# Nanobody mutations at the surface of a DUF3846 domain

The binder covered a largely hydrophobic surface of a DUF3846 domain-containing protein from Streptomycetaceae, made up of helical side chains and a neighbouring strand, with charged residues at its margins. The binder was a 122-residue nanobody, numbered here sequentially along the chain and not by an antibody scheme. All structures and binding outcomes were computed, and none was measured.

Target sequence: MTITPSALLITPEADVVPVDLPVGSGDRLTVMYAVIRCRSVDVVALTDRLDMWLDDEGLYTQPVNLVATALARRFGRTYQAYHGPVLLTGGADEEGETVPLSKDKVLALLASLMDL

Starting nanobody: QVQLVESGGGLVQAGGSLRLSCAASGSDFGFFLAGWYRQAPGKQRELVAVITSDEATFYADSVEGRSTISSDNAKNTVYLQLSSLKPEDTAVYYCNAFLTSPGRPGSWEIYWGQGTQVTVSS

The two are predicted to dock like this:
């Protein structure tokens, strides 16, 4: 049985790193700040069920993330580059809480990354 | 110039096993994402297994429990061990690697092998 991570981190160095996010929103944000290396996050909704989290001020302070930028273009985000480490998660539930990635979504993301 | 070369395919009886190899030649590239796809006649190419630079492994449902992906960084080689093979596993298997150069952080290139045929007879 394969354990599915709740999130995938893509770094500007082109690493793909599984991340387990805590359930509580405060603890989750703490982990996000740590893995993205930022003080404030922004979110880009790639689909209804896929969010991309990144440094809110990354445009000014972080290197371009070529992998994340190429991935976002596949979801129609073609007008800007994205910067810094990027964390991919599921979308938000009815209460606004981050939904973990499902196994199928993880596999689809990995396939997309390998086909860029 | 990097090339990915698959080997280990062939004809095997149902229930048998094969170990596919994918060797990266030509330079000291490090992979950060590598995997195997397969394509049966008349079907779309599908992902089989992936290994990350962090050595996390991910498997499609169709092969979970019957396959193991691994890497040998000293040889720049990725392996796919297939066991309990079924006729449905018949396909051309392609390795794919997402490589980055040690001298150019944040730079990446994607490489595909030419494929190796796996045929599973009943």
């Amino acid at each position: 049985m394969t354990i599915t991570p709740s999130a995938l981190l893509i770094t500007p160095e082109a690493d793909v790193v599984p991340v387990d996010l805590p359930v509580g929103s405060g603890d989750r944000l703490t982990v996000m700040y740590a893995v993205i290396r930022c003080r404030s996050v922004d979110v880009v909704a790639l689909t209804d069920r896929l969010d991309m989290w990144l440094d809110d001020e990354g445009l000014y302070t972080q290197p371009v993330n070529l992998v994340a930028t190429a991935l976002a273009r596949r979801f129609g985000r073609t007008y800007q580059a994205y910067h810094g480490p990027v964390l991919l998660t599921g979308g938000a539930d009815e209460e606004g809480e981050t939904v973990p990635l499902s196994k199928d979504k993880v596999l689809a993301l990995l396939a997309s990354l390998m086909d860029l | 110039q990097v090339q990915l070369v698959e080997s280990g395919g062939g004809l095997v009886q149902a229930g048998g096993s094969l170990r596919l190899s994918c060797a990266a030649s030509g330079s000291d590239f490090g992979f950060f994402l590598a995997g195997w796809y397969r394509q049966a006649p008349g079907k779309q190419r599908e992902l089989v297994a992936v290994i990350t630079s962090d050595e996390a492994t991910f498997y499609a449902d169709s092969v979970e429990g019957r396959s193991t992906i691994s890497s040998d960084n000293a040889k720049n080689t990725v392996y796919l061990q297939l066991s309990s093979l079924k006729p449905e596993d018949t396909a051309v298997y392609y390795c794919n690697a997402f490589l980055t150069s040690p001298g150019r952080p944040g730079s990446w290139e994607i490489y595909w092998g030419q494929g190796t045929q796996v045929t599973v007879s009943s």

In the starting model, the nanobody's CDR1 and CDR2 lay against target strand residues Ala14 to Pro18 and helical residues Val106, Leu110, Leu113 and Met114. CDR3 reached the target's Leu66, Val67 and Ala70 and its C-terminal residues. Framework residues Asp61 and Glu64 formed salt bridges with target Lys103. This design served as the first lead.

## 1. N96L, F98W and I110M

These three CDR3 mutations sharply reduced predicted binding. In the starting design, Asn96 lay against target Met114, Phe98 against target Val67, and Ile110 along target Met114, Asp115 and Leu116. The variant had no reliable pose, so its contacts could not show which replacement was responsible. The starting design remained the current lead.

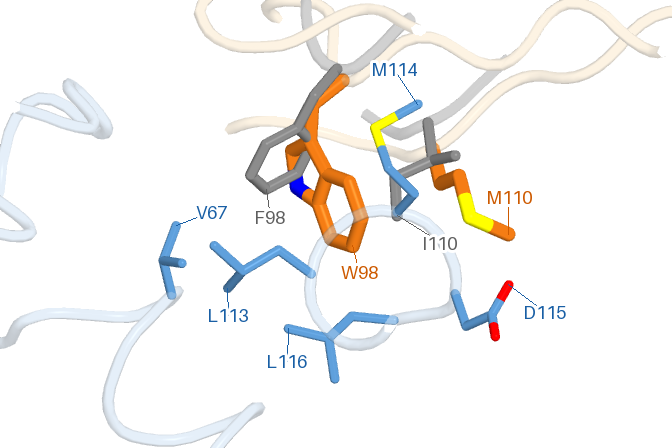
F98W and I110M are shown with target Val67 and Leu113 to Leu116, with old side chains in gray, new ones in orange and target residues in blue. Here and below, any dashes link polar atoms that lie close in one sampled model; a bond that most other predictions lack is treated as absent in the text.

## 2. S53R

With S53R in CDR2, predicted affinity rose markedly. Ser53 had only grazed target Asp15 and Val16, whereas the long, positively charged arginine formed a salt bridge with Asp15. Pairing this acidic residue probably explained the gain, which came despite the loss of contact between binder Phe32 and target Val16. The variant became the current lead.

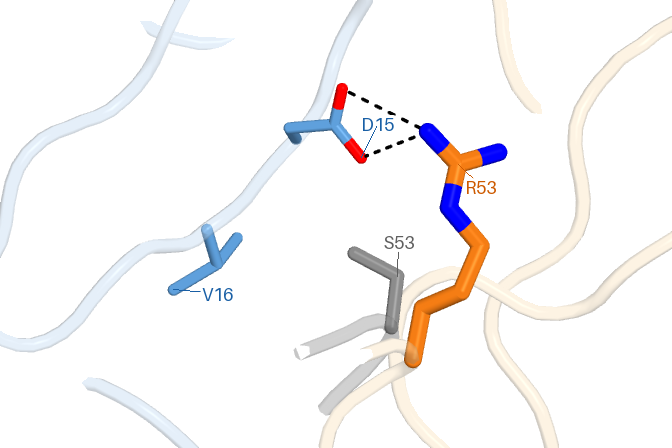
S53R is shown beside target Asp15 and Val16.

## 3. F58A

The CDR2 mutation F58A was predicted to be severely damaging. Phe58 had packed against target Pro5, Pro18, Val106 and Leu110, and the alanine variant could not be placed with confidence. A methyl group cannot span the same area as an aromatic ring, so the loss probably reflected a hydrophobic patch left unfilled. Phe58 was retained.

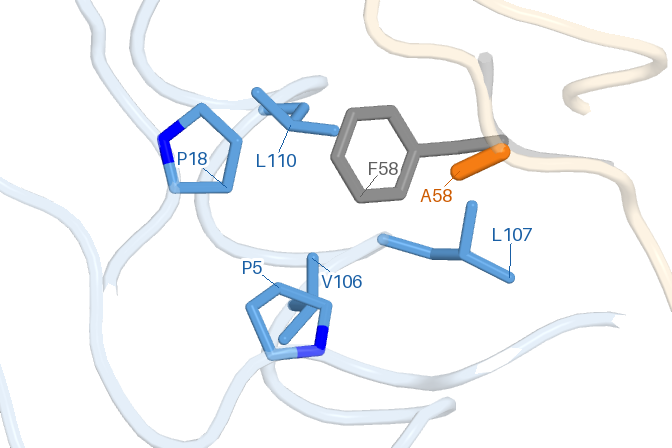
F58A is overlaid on the earlier pose, near target Pro5, Pro18, Val106, Leu107 and Leu110.

## 4. F32L, T52K and I110P

Predicted affinity fell steeply with F32L in CDR1, T52K in CDR2 and I110P in CDR3. Phe32 had rested on target Ala14 and Asp15, Thr52 had just reached target Val16, and Ile110 had lined the target's last three residues. No dependable pose emerged. A smaller side chain at 32, a charge beside a valine or a backbone constrained by proline could each have contributed. None was kept.

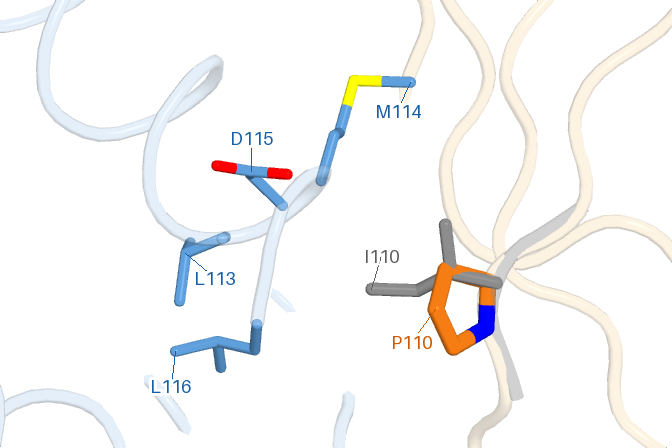
I110P is overlaid on the earlier pose beside target Leu113 to Leu116.

## 5. T57A, F98P and W108I

Combining T57A in CDR2 with F98P and W108I in CDR3 improved predicted binding. Position 57 had no consistent target contact before or after. Phe98 had touched target Val67, while Pro98 met target Met114. Ile108 kept the tryptophan's contacts with target Leu66 and Val67 but gave up Ala70 and Leu116.

Binder Phe32 exchanged its contact with target Asp15 for one with Val67, and binder Arg53 gained a hydrogen bond to the backbone of target Glu13. Less favourably, binder Asp54 approached the like-charged target Asp15, and binder Val50 and Ile110 lost contact with target Met114. The smaller CDR3 side chains may have let the interface settle differently, although no single mutation could be credited. All three entered the current lead.

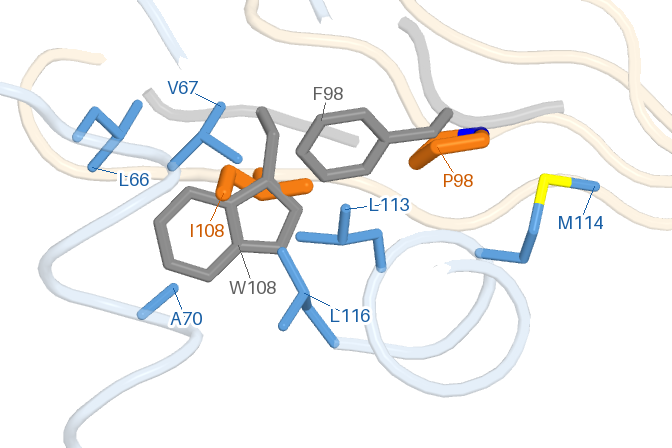
W108I and F98P are shown near target Leu66, Val67, Ala70 and Met114, with the old binder overlaid on the new pose.

## 6. D54Y, F58L and Y59S

This set of CDR2 mutations was predicted to be strongly damaging. Tyr54 replaced the like-charge pairing with target Asp15 by a hydrogen bond and packing, and Ser59 preserved the backbone hydrogen bond from position 59 to target Lys103. Leu58 kept target Val106 and Leu110 and added Lys103 and Leu107, but no longer reached Pro5 or Pro18. Losing both prolines was a plausible cause, consistent with F58A, though it was not tested alone. The current lead stood.

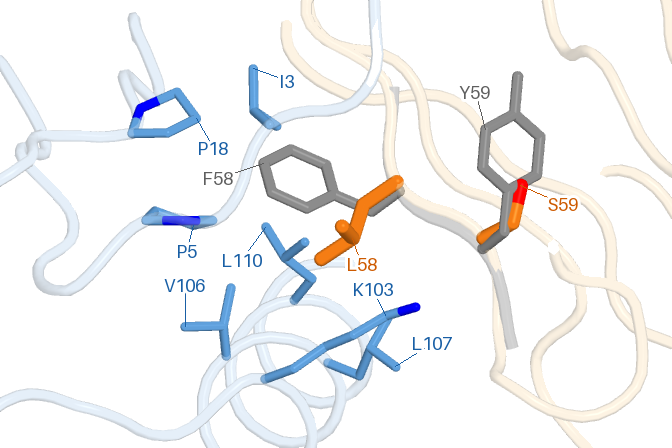
F58L and Y59S are shown with target Pro5, Pro18, Lys103, Val106, Leu107 and Leu110.

## 7. G35N

On its own, G35N at the end of CDR1 caused a large fall in predicted affinity. Gly35 had been in marginal contact with target Met114. The variant adopted a different pose, in which Asn35 only brushed target Asp20 and Val31. The original arrangement may have lacked room for a polar side chain beside the methionine. Glycine was kept.

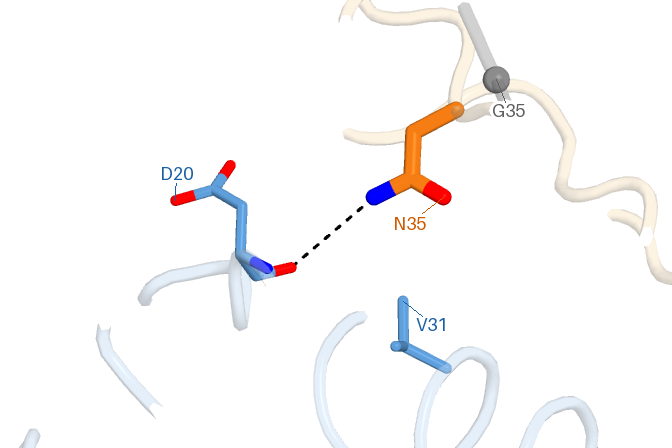
G35N is shown with target Asp20 and Val31, with the old binder overlaid on the new pose.

## 8. L33S, A34R and I108V

Predicted binding was greatly reduced by L33S and A34R in CDR1 together with I108V in CDR3. Leu33 had packed against target Val16, Leu110, Leu113 and Met114, Ala34 had skimmed Met114, and Ile108 had covered target Leu66 and Val67. The variant's pose was too uncertain to interpret. Less hydrophobic bulk and a new charge probably suited this nonpolar surface poorly, and the mutations were dropped.

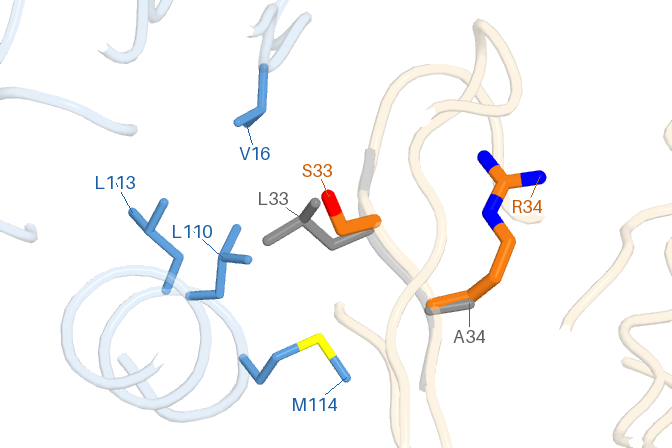
L33S and A34R are overlaid on the earlier pose near target Val16, Leu110, Leu113 and Met114.

## 9. F32Y, R53D and Y59F

With F32Y in CDR1 and R53D and Y59F in CDR2, predicted affinity fell substantially. The nanobody changed pose. Position 32 left target Ala14 and Val67 for Leu9, Thr11, Val17, Val35 and Arg37, with hydrogen bonds to the last two. Asp53 paired with target Arg37 in place of the arginine's links to Glu13 and Asp15, and Phe59 lost target Lys103 and only grazed Thr30. Charge reversal opposite Asp15 may have disfavoured the original pose. The current lead was unchanged.

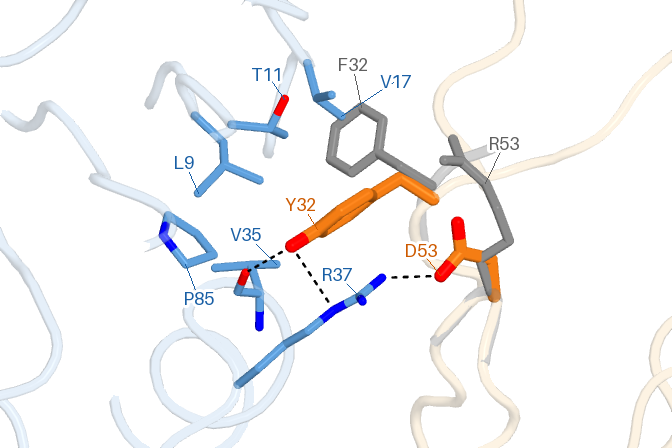
F32Y and R53D are shown near target Leu9, Thr11, Val17, Val35 and Arg37, with the old binder overlaid on the new pose.

## 10. L33A, A34G and N96D

L33A and A34G in CDR1, with N96D in CDR3, were predicted to be highly damaging. All three original residues had touched target Met114, and Asn96 had also hydrogen-bonded to its backbone. No credible pose was obtained. Alanine would cover less than Leu33, and aspartate lacks the donor group of asparagine, so either change might have contributed. The variant was discarded.

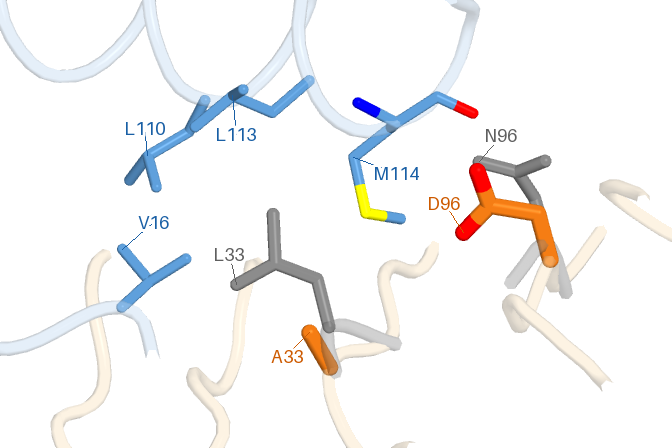
L33A and N96D are overlaid on the earlier pose near target Val16, Leu110, Leu113 and Met114.

## 11. D54N, P98I and T100I

D54N in CDR2, with P98I and T100I in CDR3, reduced predicted binding. Asn54 removed the like charge near target Asp15 and lightly touched Val17. Ile98 still met target Met114, and position 100 moved from target Leu66 to Ala14 and Val67. Binder Phe32, Val50 and Arg53 gained contacts, while binder Leu33 lost target Leu110. These mixed changes did not clearly explain the decline, and none was carried forward.

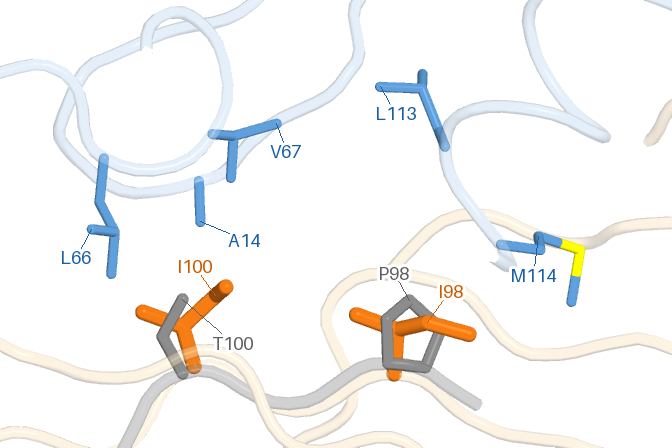
T100I and P98I are shown with target Ala14, Leu66, Val67, Leu113 and Met114.

## 12. F29S and F32Y

Predicted affinity fell with these two CDR1 mutations. Position 29 made no lasting target contact in either design. Tyr32 kept the phenylalanine's contacts with target Ala14 and Val67, adding Val16 and a hydrogen bond to the backbone of Leu113. The contacts therefore did not account for the loss, though Phe29 may have helped shape the loop. Both phenylalanines stayed.

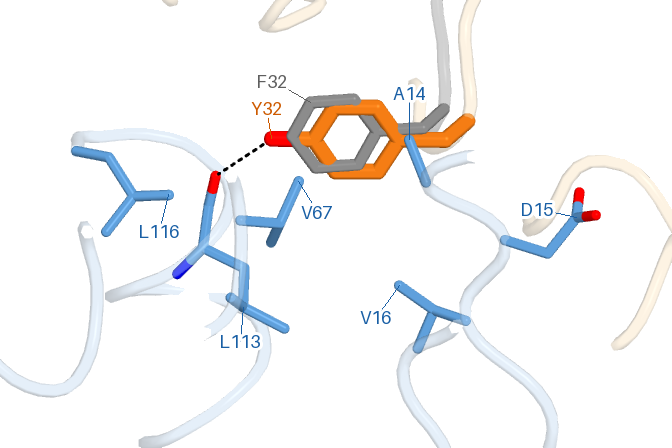
F32Y is shown among target Ala14, Val16, Val67 and Leu113.

## 13. A34T and P105G

A34T in CDR1 and P105G in CDR3 were together predicted to be advantageous. Thr34, like the alanine, only skimmed target Met114, and position 105 remained without a regular target contact. Binder Ile108, however, now reached target Leu116. A more flexible CDR3 might have allowed this, but the contacts offered little explanation and the mutations were not separated. Both joined the current lead.

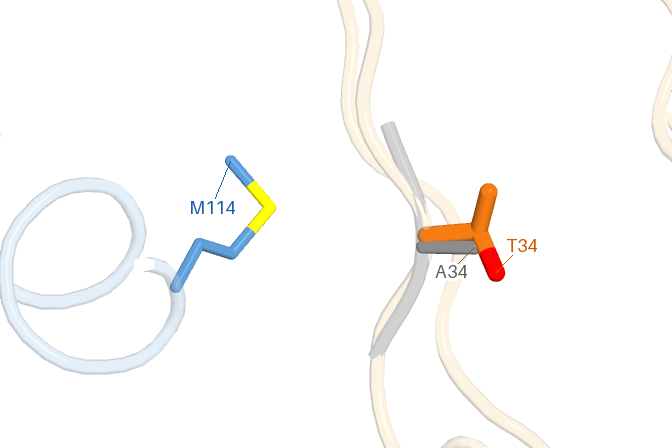
A34T is shown beside target Met114.

## 14. F32V and G106I

F32V in CDR1, paired with G106I in CDR3, lowered predicted affinity. Phe32 had spanned target Ala14, Val16 and Val67, whereas valine only just reached Ala14. Gly106 had brushed target Leu66, and isoleucine made no persistent contact. Lost aromatic packing was a likely contributor, although replacing glycine could also have restricted the loop. The current lead was retained.

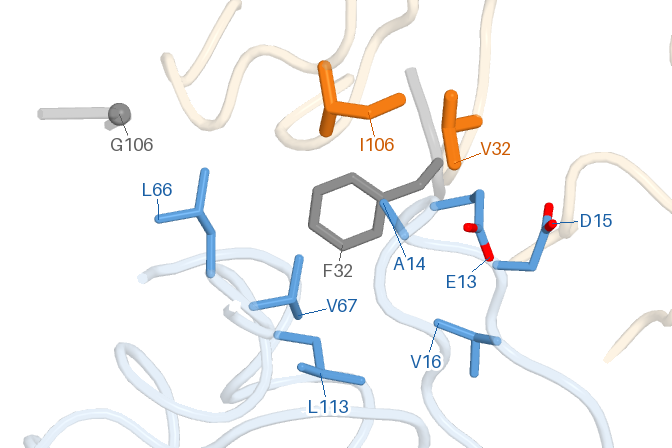
F32V and G106I are shown with target Ala14, Val16, Leu66 and Val67.

## 15. Y59H

Y59H in CDR2 was predicted to be tolerated, with binding essentially unchanged. Histidine preserved the hydrogen bond to target Lys103, presumably because it came from the binder's backbone and did not need the tyrosine ring. Binder Thr100 lost contact with target Leu66 at no evident cost. With no gain, Tyr59 was kept.

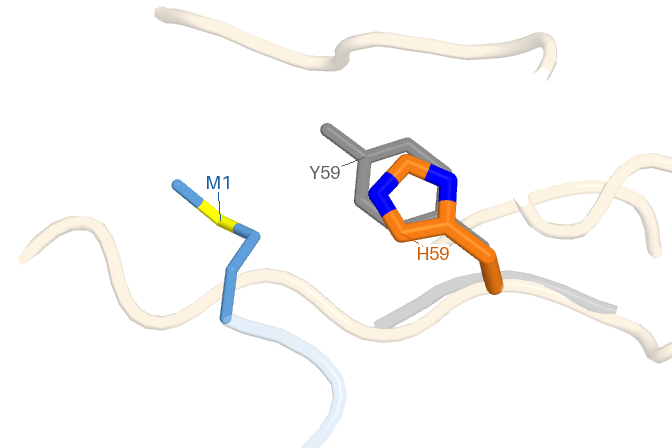
Y59H is shown with target Met1.

## 16. R53T, A57W and S107Y

Predicted binding was much reduced by R53T and A57W in CDR2 with S107Y in CDR3. Arg53 had engaged target Asp15 and the Glu13 backbone, Ala57 had lacked a stable contact, and Ser107 had grazed target Leu66. The variant gave no trustworthy pose. Removing the salt bridge probably mattered, given the result for S53R, but the two bulky additions could also have interfered. None was adopted.

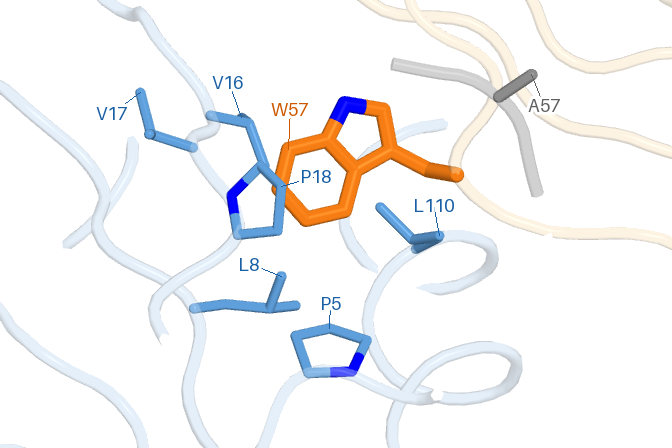
A57W is overlaid on the earlier pose near target Pro5, Val16, Val17, Pro18 and Leu110.

## The final design

The best design came from trial 13 and carried A34T, S53R, T57A, F98P, P105G and W108I. Its modelled interface was confident, and its predicted affinity was far above that of the starting nanobody.

Final nanobody: QVQLVESGGGLVQAGGSLRLSCAASGSDFGFFLTGWYRQAPGKQRELVAVITRDEAAFYADSVEGRSTISSDNAKNTVYLQLSSLKPEDTAVYYCNAPLTSPGRGGSIEIYWGQGTQVTVSS

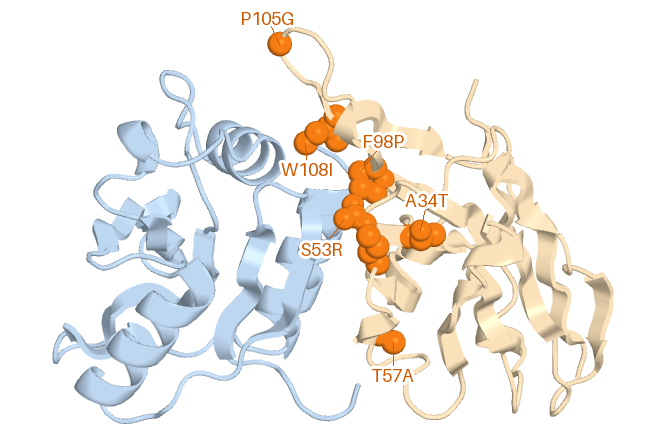
The final complex is shown with the target in pale blue, the binder in pale orange and the side chains that differ from the start as orange spheres.

## What the predictions favoured

The predictions favoured hydrophobic coverage with a well-placed positive charge at its edge. Single mutations gave the clearest evidence: arginine at binder position 53 opposite target Asp15, phenylalanine at 58 across target Pro5, Pro18, Val106 and Leu110, and glycine rather than asparagine at 35. Position 59, which bonded through its backbone, accepted histidine.

Combined mutations gave weaker support for keeping Phe32 across target Ala14, Val16 and Val67, Leu33 against target Val16, Leu110, Leu113 and Met114, and Asn96 bonded to the Met114 backbone. Compact, nonpolar Pro98 and Ile108 suited the CDR3 side of the interface. The binder's Asp61 and Glu64 still paired with target Lys103 in the final model but were never varied.

The changes to avoid were shrinking the hydrophobic side chains at 32, 33 or 58, crowding position 35, and removing or reversing the charge at 53. Added hydrogen bonds or the removal of a like-charge pair did not ensure better predicted binding.